Student: The target is a YlmC/YmxH family sporulation protein from Paenisporosarcina: MKFTDIQQKEFIEASDGRMLGFVNDARISKENGTIESFFLAEPKKMLELFSGNRPTIVIRLSDIKVIGKDVVIVQSRGSEQG

The starting antibody Fv is: VH: QVQLVQSGAEVKKPGASVKVSCKASGYISTLYAAHWVRQAPGQGLEWMGNIIPSVGYTNYAEKFKNRVTMTRDTSISTAYMELSRLRSDDTAVYYCARSNPQSPGEYWGQGTLVTVSS VL: DIVMTQSPLSLPVTPGEPASISCRSSQNLLSFGDDYDLEWYLQKPGQSPQLLIYKASTRASGVPDRFSGSGSGTDFTLKISRVEAEDVGVYYCFQQFKIPHTFGQGTKVEIK

A model of the two together, with the target as the first chain:
Amino acid sequence: MKFTDIQQKEFIEASDGRMLGFVNDARISKENGTIESFFLAEPKKMLELFSGNRPTIVIRLSDIKVIGKDVVIVQSRGSEQG
Amino acid sequence: QVQLVQSGAEVKKPGASVKVSCKASGYISTLYAAHWVRQAPGQGLEWMGNIIPSVGYTNYAEKFKNRVTMTRDTSISTAYMELSRLRSDDTAVYYCARSNPQSPGEYWGQGTLVTVSS
Amino acid sequence: DIVMTQSPLSLPVTPGEPASISCRSSQNLLSFGDDYDLEWYLQKPGQSPQLLIYKASTRASGVPDRFSGSGSGTDFTLKISRVEAEDVGVYYCFQQFKIPHTFGQGTKVEIK
């Protein structure tokens, strides 16, 4: 699966089904060259154009539960119990 | 205009199973999760679990994990909750609720009374 | 599990007067971007629950502006600026921060 393929998929929070956004960047380990996490951006950022400091949603690869055709299911909160 | 229509009331004996349906009437393709919440007579609301219809991913409260199964049929816009090995303290009204991306938890079914009596 | 504690559990009111309901969570509910994963529901007698407030302070569509939510961290408040007869019922706070999602015990609001 190419990085551009995963960028086309919407990330969904497993615990409540909320939309988290789409991948626009990744963190790569300098130690071993593997992808550690994805950075998500919300679609439609027009209203946020004038906001300088915005929280970025960071999803570790270990948070991914399901990769579907059009969506990626992640468990990014509540996962500290499991 | 979206409505959630649940299946009718049921009377069950202890040890039986019940399967409650929740059909969306109208356009809801933007909804992300179907939640199941129950309310015993005179008691508060209790979250049981949810399902993400597009992929069938489920989350169950630990209390119900061994007795509940949540499923869906996207072709008829219907979610299902099945509770097995019923006990008298499972007597409750069972609600489905669907998320709207703009207003989470905005749509609720009318409730399904399940009575478990010997 | 996150315990949600409401007070008071019973709230008799006179129409036209303000009302205030407290909800305290056993854990901080801060989500992404300064949002709190806390909702308020009203269940009128004989009806299904209806969403009033989400993200601690955002009114759901069609909810009158006499309802307002506030709070942060673990302490949240629902206020009704002028109670009307149609506002009677049981009010629940609800967290969607962790599984299992949990409700408060409910606050019964009734006309005295």
């Amino acid at each position: 699966m190419k990085f551009t393929d995963i960028q086309q998929k919407e990330f969904i929070e497993a615990s409540d089904g909320r939309m988290l956004g789409f991948v626009n960047d990744a963190r790569i380990s300098k130690e071993n060259g593997t992808i550690e996490s994805f950075f998500l951006a919300e679609p439609k950022k027009m209203l946020e154009l004038f906001s300088g400091n915005r929280p970025t949603i960071v999803i570790r690869l270990s948070d991914i539960k399901v990769i579907g055709k059009d969506v990626v299911i992640v468990q990014s909160r509540g996962s500290e119990q499991g | 205009q979206v409505q959630l229509v649940q299946s009718g009331a049921e009377v069950k004996k202890p040890g039986a199973s019940v399967k409650v349906s929740c059909k969306a009437s109208g356009y809801i393709s933007t909804l992300y999760a179907a939640h199941w919440v129950r309310q015993a007579p005179g008691q508060g609301l209790e979250w049981m679990g949810n399902i993400i219809p597009s992929v069938g991913y489920t989350n169950y409260a630990e209390k119900f994990k061994n007795r509940v199964t949540m499923t869906r049929d996207t072709s008829i816009s219907t979610a299902y909750m099945e509770l097995s090995r019923l006990r008298s303290d499972d007597t409750a009204v069972y609600y489905c609720a669907r998320s709207n991306p703009q207003s989470p938890g905005e749509y609720w079914g009318q409730g399904t009374l399940v009575t478990v009596s010997s | 599990d996150i315990v949600m504690t409401q007070s008071p559990l019973s709230l008799p009111v006179t129409p036209g007067e303000p009302a205030s309901i407290s909800c305290r969570s056993s854990q901080n509910l801060l989500s992404f971007g300064d949002d709190y994963d806390l909702e308020w529901y009203l269940q009128k007698p004989g009806q299904s629950p209806q969403l009033l407030i989400y993200k601690a302070s955002t009114r759901a569509s069609g909810v009158p502006d006499r309802f307002s939510g506030s709070g942060s961290g673990t302490d949240f408040t629902l206020k009704i600026s002028r109670v009307e007869a149609e506002d009677v019922g049981v009010y629940y706070c609800f967290q969607q921060f962790k599984i299992p999602h949990t409700f408060g015990q409910g606050t019964k609001v009734e006309i005295k």

Tutor: Every structure here is computed, and every verdict on binding comes from a predicted score for the interface, with nothing measured.

Student: Numbering each chain sequentially, how does heavy-chain p.Val55Ile/p.Pro101Ile with light-chain p.Phe32Ala/p.His101Asn fare?

Tutor: The starting design has no reliable placement on the target, so the old contacts are unknown. This mutant is inferior by the score. It cannot be placed either, leaving no structural explanation.

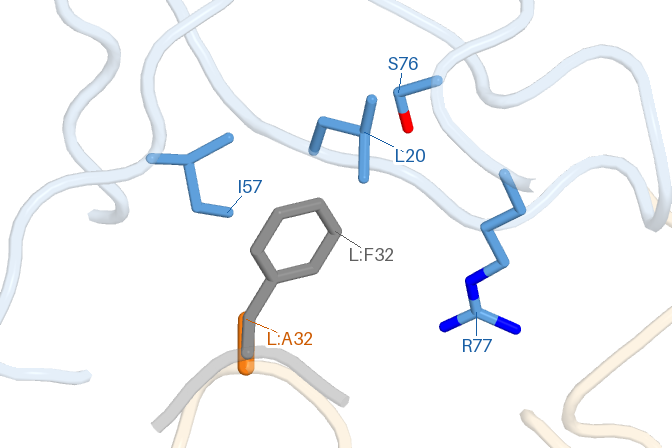
Light-chain p.Phe32Ala near target Leu20, Ile57, Ser76 and Arg77, with the old side chain gray, the new one orange and target residues blue. The close-ups each come from a single predicted structure, whose polar contacts are dashed; the text follows the consensus of the predictions, so the two can differ.

Student: What about light-chain p.Ser31Tyr alone?

Tutor: This CDR-L1 serine likewise has no known partners. The swap is predicted to be advantageous and becomes the running best. The model now settles on a pose, with tyrosine against target Arg18, Leu20 and Arg77. Its broad ring probably anchors the loop on leucine and the arginines' long stems.

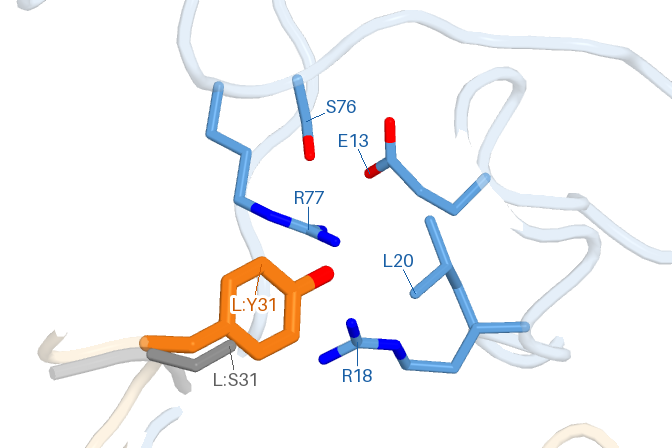
Light-chain p.Ser31Tyr with target Glu13, Arg18, Leu20 and Arg77.

Student: And light-chain p.Asp34Glu/p.His101Gln?

Tutor: Asp34 in CDR-L1 has no lasting contact, while His101 in CDR-L3 hydrogen-bonds to the backbone of target Ser15. The pair is superior by the score, so both swaps carry forward. Glutamine keeps that bond, glutamate reaches target Pro55, and light-chain Phe32 gains target Ser76. Added packing may outweigh Glu34's proximity to the similarly charged target Glu42, though neither swap can be credited alone.

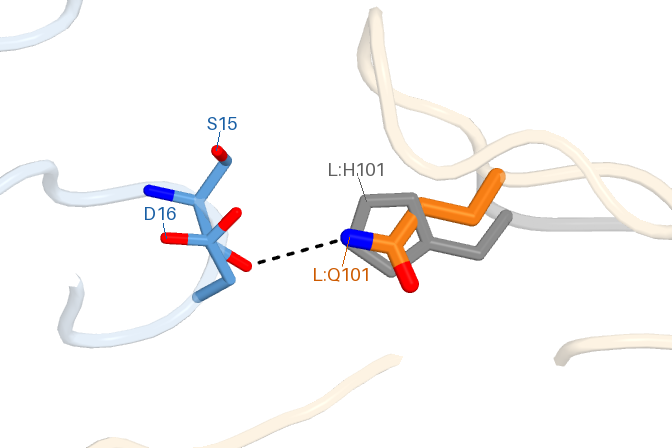
Light-chain p.His101Gln with target Ser15 and Asp16.

Student: What does heavy-chain p.Leu31Ile do?

Tutor: Leu31 in CDR-H1 rests on target Ile12 and Met19. The swap is predicted to be damaging. Isoleucine keeps only Ile12, and CDR-H3 loses contacts with target Asp16, Gly17 and Arg18. Branching nearer the backbone may fit this patch less well in the current pose.

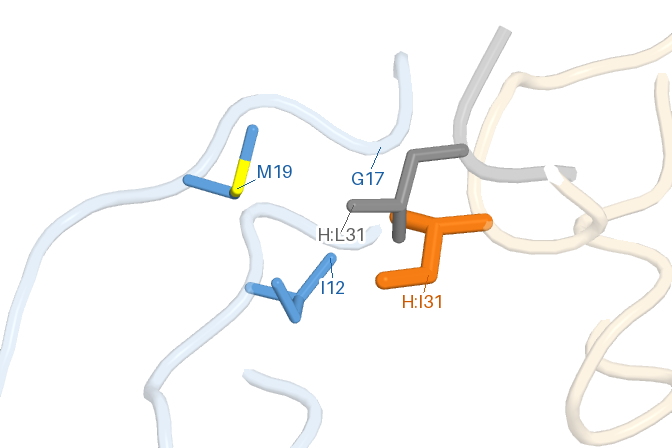
Heavy-chain p.Leu31Ile with target Ile12, Gly17 and Met19.

Student: How about light-chain p.Asp37Gly?

Tutor: Asp37 in CDR-L1 forms a salt bridge with target Arg18. By the score, this mutant is far inferior. Glycine holds nothing, the pose moves, and CDR-H3 again loses contacts along target residues 16 to 18. A polar partner for Arg18 seems to help position the antibody.

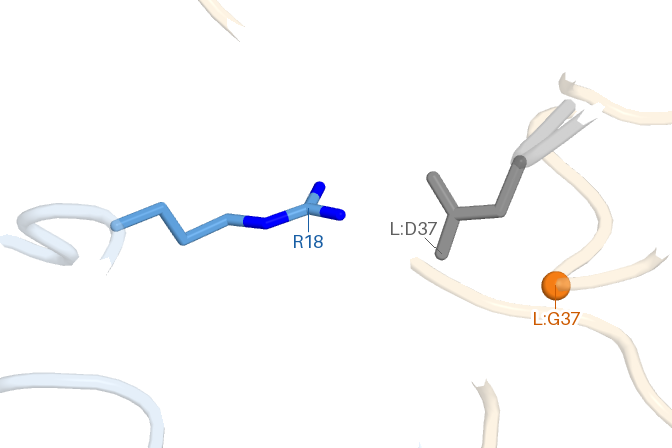
Light-chain p.Asp37Gly with target Arg18.

Student: Suppose heavy-chain p.Gln102Trp joins light-chain p.Phe32Tyr?

Tutor: Gln102 in CDR-H3 lies against target Arg18 and Met19, hydrogen-bonding to the latter's backbone. Phe32 contacts target Ile57 and Ser76. Together the swaps are predicted to be damaging. Tyrosine keeps both partners, but tryptophan finds none, and heavy-chain Asn100 loses its backbone bond to target Gly17. Losing glutamine's contacts is the likelier cause.

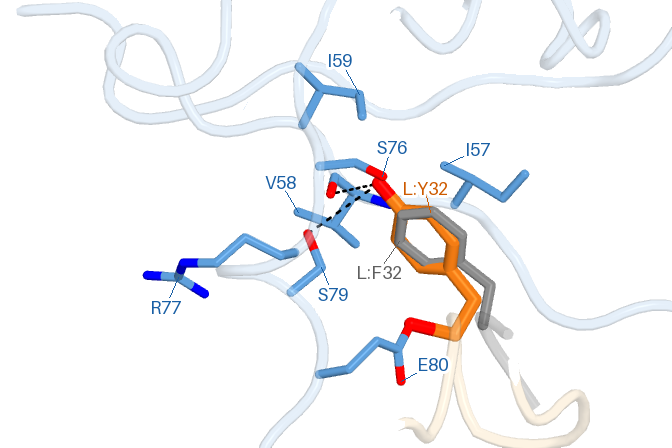
Light-chain p.Phe32Tyr with target Ile57, Ser76 and Arg77.

Student: What happens with heavy-chain p.Leu31Met/p.Val55Pro?

Tutor: Leu31 spans target Ile12 and Met19, and Val55 in CDR-H2 touches target Ile73. The mutant is inferior to the running best by the score. Proline keeps Ile73, but methionine retains only Met19, and heavy-chain contacts with target Asp16 and Gly17 disappear. Those losses apparently outweigh a new salt bridge between light-chain Glu34 and target Arg54.

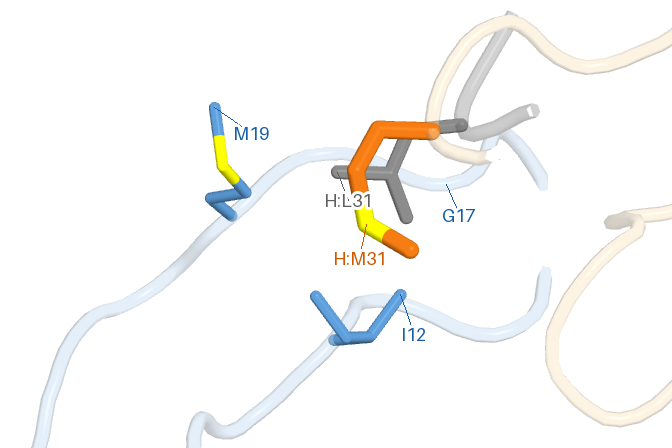
Heavy-chain p.Leu31Met with target Ile12, Gly17 and Met19.

Student: And heavy-chain p.Asn50Tyr with light-chain p.His101Gln's glutamine changed again, as p.Gln101Glu?

Tutor: Asn50 in CDR-H2 and Gln101 both hydrogen-bond to the backbone of target Ser15. The combination is predicted to be severely damaging, and no dependable pose remains. Tyrosine may crowd the site, while glutamate cannot donate a hydrogen bond and may repel target Asp16. Either could be responsible.

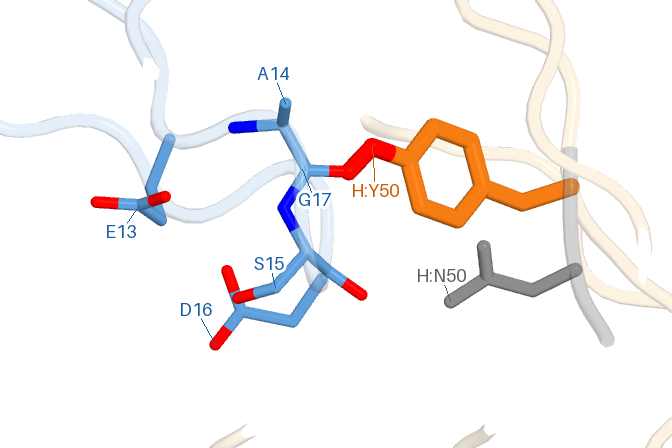
Heavy-chain p.Asn50Tyr with target Ala14, Ser15 and Asp16.

Student: What of heavy-chain p.Leu31Ser with light-chain p.Tyr31Phe?

Tutor: Leu31 covers target Ile12 and Met19. In the running best, Tyr31 hydrogen-bonds to target Glu13 and packs against it, Arg18, Leu20 and Arg77. This pair is inferior by the score. Serine only grazes target Gly17, and phenylalanine keeps just Arg18 and Leu20. Both the lost hydrophobic cover and the missing hydroxyl plausibly contribute.

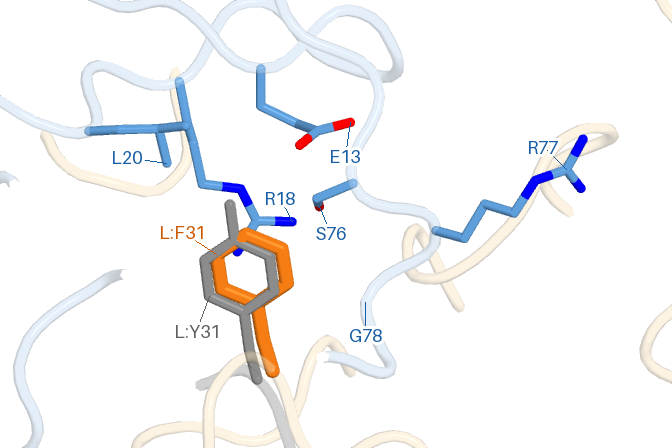
Light-chain p.Tyr31Phe with target Glu13, Arg18, Leu20 and Arg77.

Student: How does light-chain p.Tyr31His/p.Phe97Leu compare?

Tutor: Tyr31 has those same four partners, and Phe97 in CDR-L3 leans on target Arg77. The prediction is that the pair is damaging. In an altered pose, histidine keeps only Arg18, and leucine meets target Gly78. New bonds form elsewhere, but the heavy chain loses several contacts. The smaller ring probably cannot fill tyrosine's place, though leucine's share is unclear.

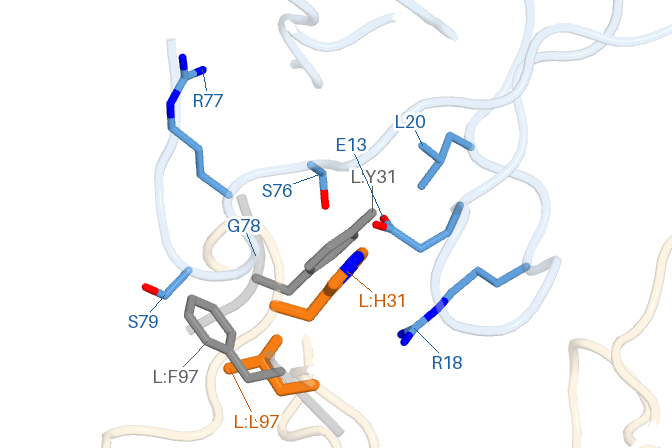
Light-chain p.Tyr31His/p.Phe97Leu with target Glu13, Arg18, Arg77 and Gly78.

Student: What about heavy-chain p.Leu31Phe with light-chain p.Ile99Tyr?

Tutor: Leu31 sits on target Ile12 and Met19, and Ile99 in CDR-L3 on target Ser15. The swaps are predicted to be tolerated, scoring about level, so the running best stands. Phenylalanine preserves both hydrophobic contacts, which may be what this pose requires. Tyrosine only brushes target Ser15 and Gln75, while light-chain Gln96 gains a hydrogen bond to target Arg18.

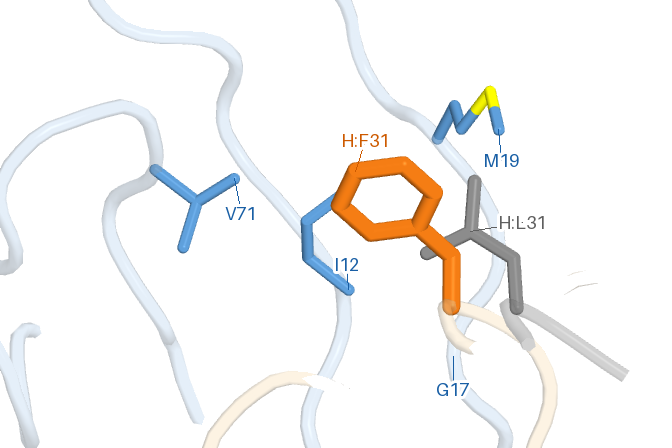
Heavy-chain p.Leu31Phe with target Ile12, Met19 and Val71.

Student: And heavy-chain p.Leu31Ile/p.Pro101Arg with light-chain p.Asp37Ser/p.Gln96His?

Tutor: Besides Leu31's hydrophobic pair and Asp37's salt bridge, Pro101 in CDR-H3 touches target Asp16 and Arg18, and Gln96 in CDR-L3 skims target Ser15, Asp16 and Arg18. This mutant is superior by the score and becomes the running best.

The antibody resettles. Arg101 forms a salt bridge with target Glu10, packs against target Met19 and bonds to it backbone to backbone. Ile31 covers target Met19 and Val71, Ser37 hydrogen-bonds to Arg18, and His96 to Asp16. Pairing these target charges may explain the gain, although no swap is isolated. Isoleucine, damaging alone, apparently fits in this new setting.

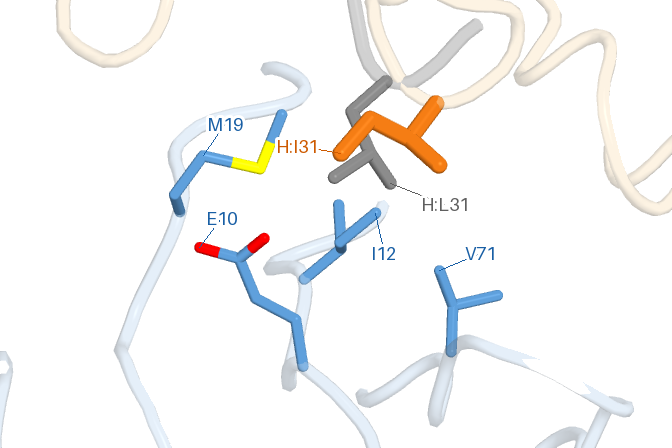
Heavy-chain p.Leu31Ile with target Glu10, Ile12, Met19 and Val71, the old binder overlaid on the new pose.

Student: What does heavy-chain p.Ser103Gly do?

Tutor: Ser103 in CDR-H3 has no persistent target contact. The swap is predicted to be strongly damaging. Glycine touches nothing either, but heavy-chain contacts rearrange: Ile31 loses target Val71 and His35 loses target Asp16, while others form. Direct contacts don't explain this; glycine may make the loop too flexible.

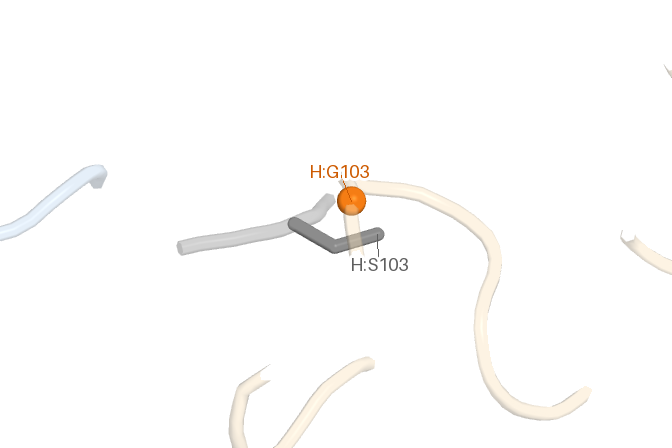
Heavy-chain p.Ser103Gly, with no target residue near enough to draw.

Student: How about light-chain p.Ser37Ala/p.Phe97Tyr?

Tutor: Ser37 hydrogen-bonds to target Arg18, while Phe97 now only grazes target Ser15, Arg18 and Arg77. The score makes this pair far inferior. Tyrosine packs on and bonds to Arg77, but alanine cannot hold Arg18. That arginine now pairs with light-chain Asp35 and lies near the positive light-chain Lys55. As with glycine, losing the polar group at 37 is a plausible cause, though tyrosine may contribute.

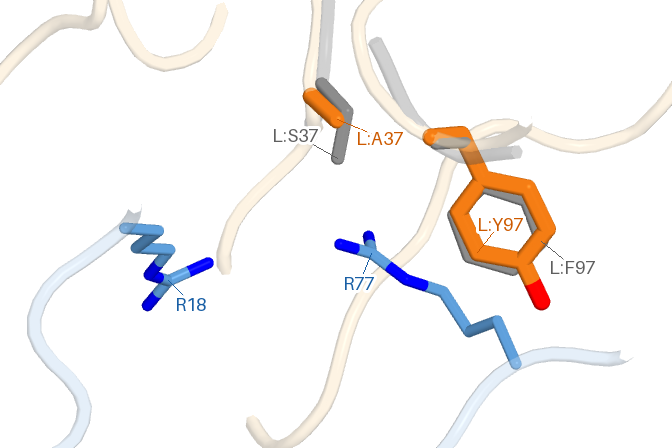
Light-chain p.Ser37Ala/p.Phe97Tyr with target Arg18 and Arg77.

Student: What about heavy-chain p.Ile52Leu/p.Tyr57Ala with light-chain p.Tyr31Asn/p.Phe97Pro?

Tutor: In CDR-H2, Ile52 and Tyr57 both contact target Ala14 and Ile73, with Tyr57 also reaching Lys65 and Val66. Tyr31 hydrogen-bonds to target Glu13 and Ser76 and covers Arg18 and Leu20, while Phe97's contacts remain faint. The set is predicted to be very damaging, and the model cannot place it with confidence. Removing a well-connected tyrosine from each chain probably strips away two anchors.

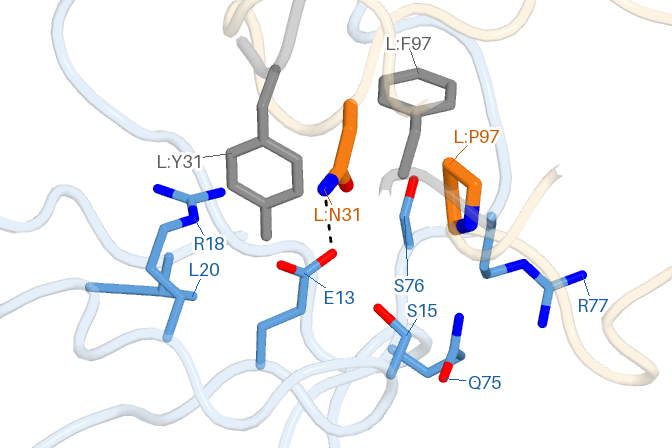
Light-chain p.Tyr31Asn/p.Phe97Pro with target Glu13, Arg18, Leu20 and Arg77.

Student: And light-chain p.Phe97Leu/p.Ile99Leu?

Tutor: Phe97 brushes target Ser15, Arg18 and Arg77, and Ile99 rests on Ser15. These swaps are predicted to be advantageous and are kept. Leu99 retains Ser15, Leu97 and light-chain Lys98 meet target Ser79, and light-chain Asn28 and Leu30 reach target Gln81. Engaging the target's tail seems to outweigh lost heavy-chain bonds to target Ala14 and Asp16. Leu97 also appeared in an inferior mutant, so its value may depend on context.

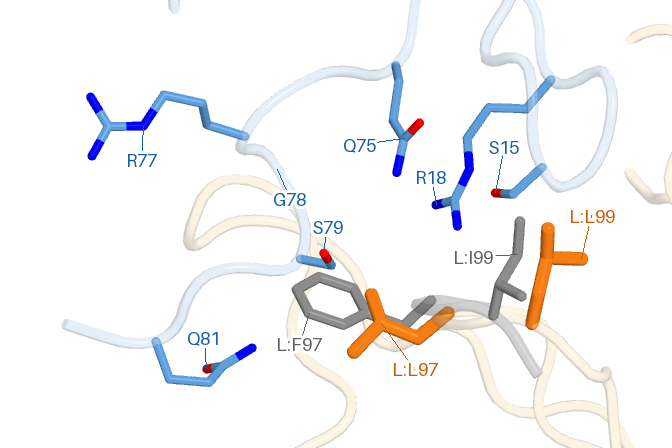
Light-chain p.Phe97Leu/p.Ile99Leu with target Ser15, Arg77, Ser79 and Gln81.

Student: Which design is best overall?

Tutor: That last mutant, which is far superior to the start by the score and has a confidently modelled interface. It carries heavy-chain p.Leu31Ile/p.Pro101Arg and light-chain p.Ser31Tyr/p.Asp34Glu/p.Asp37Ser/p.Gln96His/p.Phe97Leu/p.Ile99Leu/p.His101Gln.

Its sequence is: VH: QVQLVQSGAEVKKPGASVKVSCKASGYISTIYAAHWVRQAPGQGLEWMGNIIPSVGYTNYAEKFKNRVTMTRDTSISTAYMELSRLRSDDTAVYYCARSNRQSPGEYWGQGTLVTVSS VL: DIVMTQSPLSLPVTPGEPASISCRSSQNLLYFGEDYSLEWYLQKPGQSPQLLIYKASTRASGVPDRFSGSGSGTDFTLKISRVEAEDVGVYYCFQHLKLPQTFGQGTKVEIK

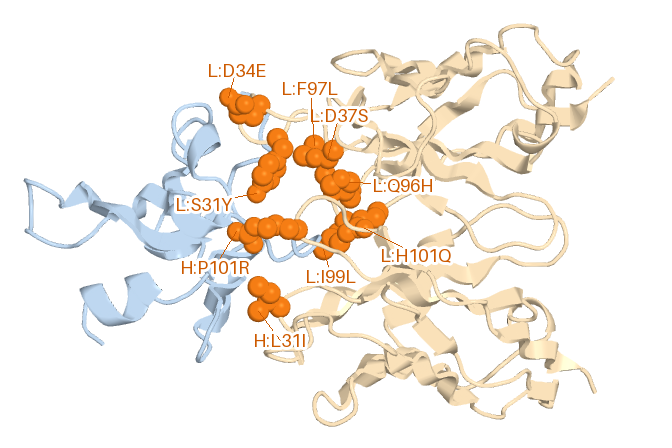
The final complex, target pale blue and binder pale orange, with side chains that differ from the start as orange spheres.

Student: So what does this target want from a binder?

Tutor: The predictions favor tyrosine at light-chain 31, its ring on target Arg18 and Leu20 and its hydroxyl available to Glu13 and Ser76. They also favor polar partners along the target's loop: light-chain Ser37 or Asp37 for Arg18, light-chain His96 for Asp16, and the amides of heavy-chain Asn50 and light-chain Gln101 for the Ser15 backbone. Heavy-chain Arg101 complements target Glu10.

Hydrophobic side chains at heavy-chain 31, 52, 55 and 57 cover target Met19, Val71, Ile73 and Val66, while light-chain Phe32 and Leu97 engage target Ile57 and the tail.

The predictions disfavor glycine at heavy-chain 103 or light-chain 37. With less certainty, because these swaps come in groups, they also argue against replacing light-chain Tyr31, putting alanine at light-chain 37 or tryptophan at heavy-chain 102, and bringing bulk or negative charge to the partners of target Ser15's backbone.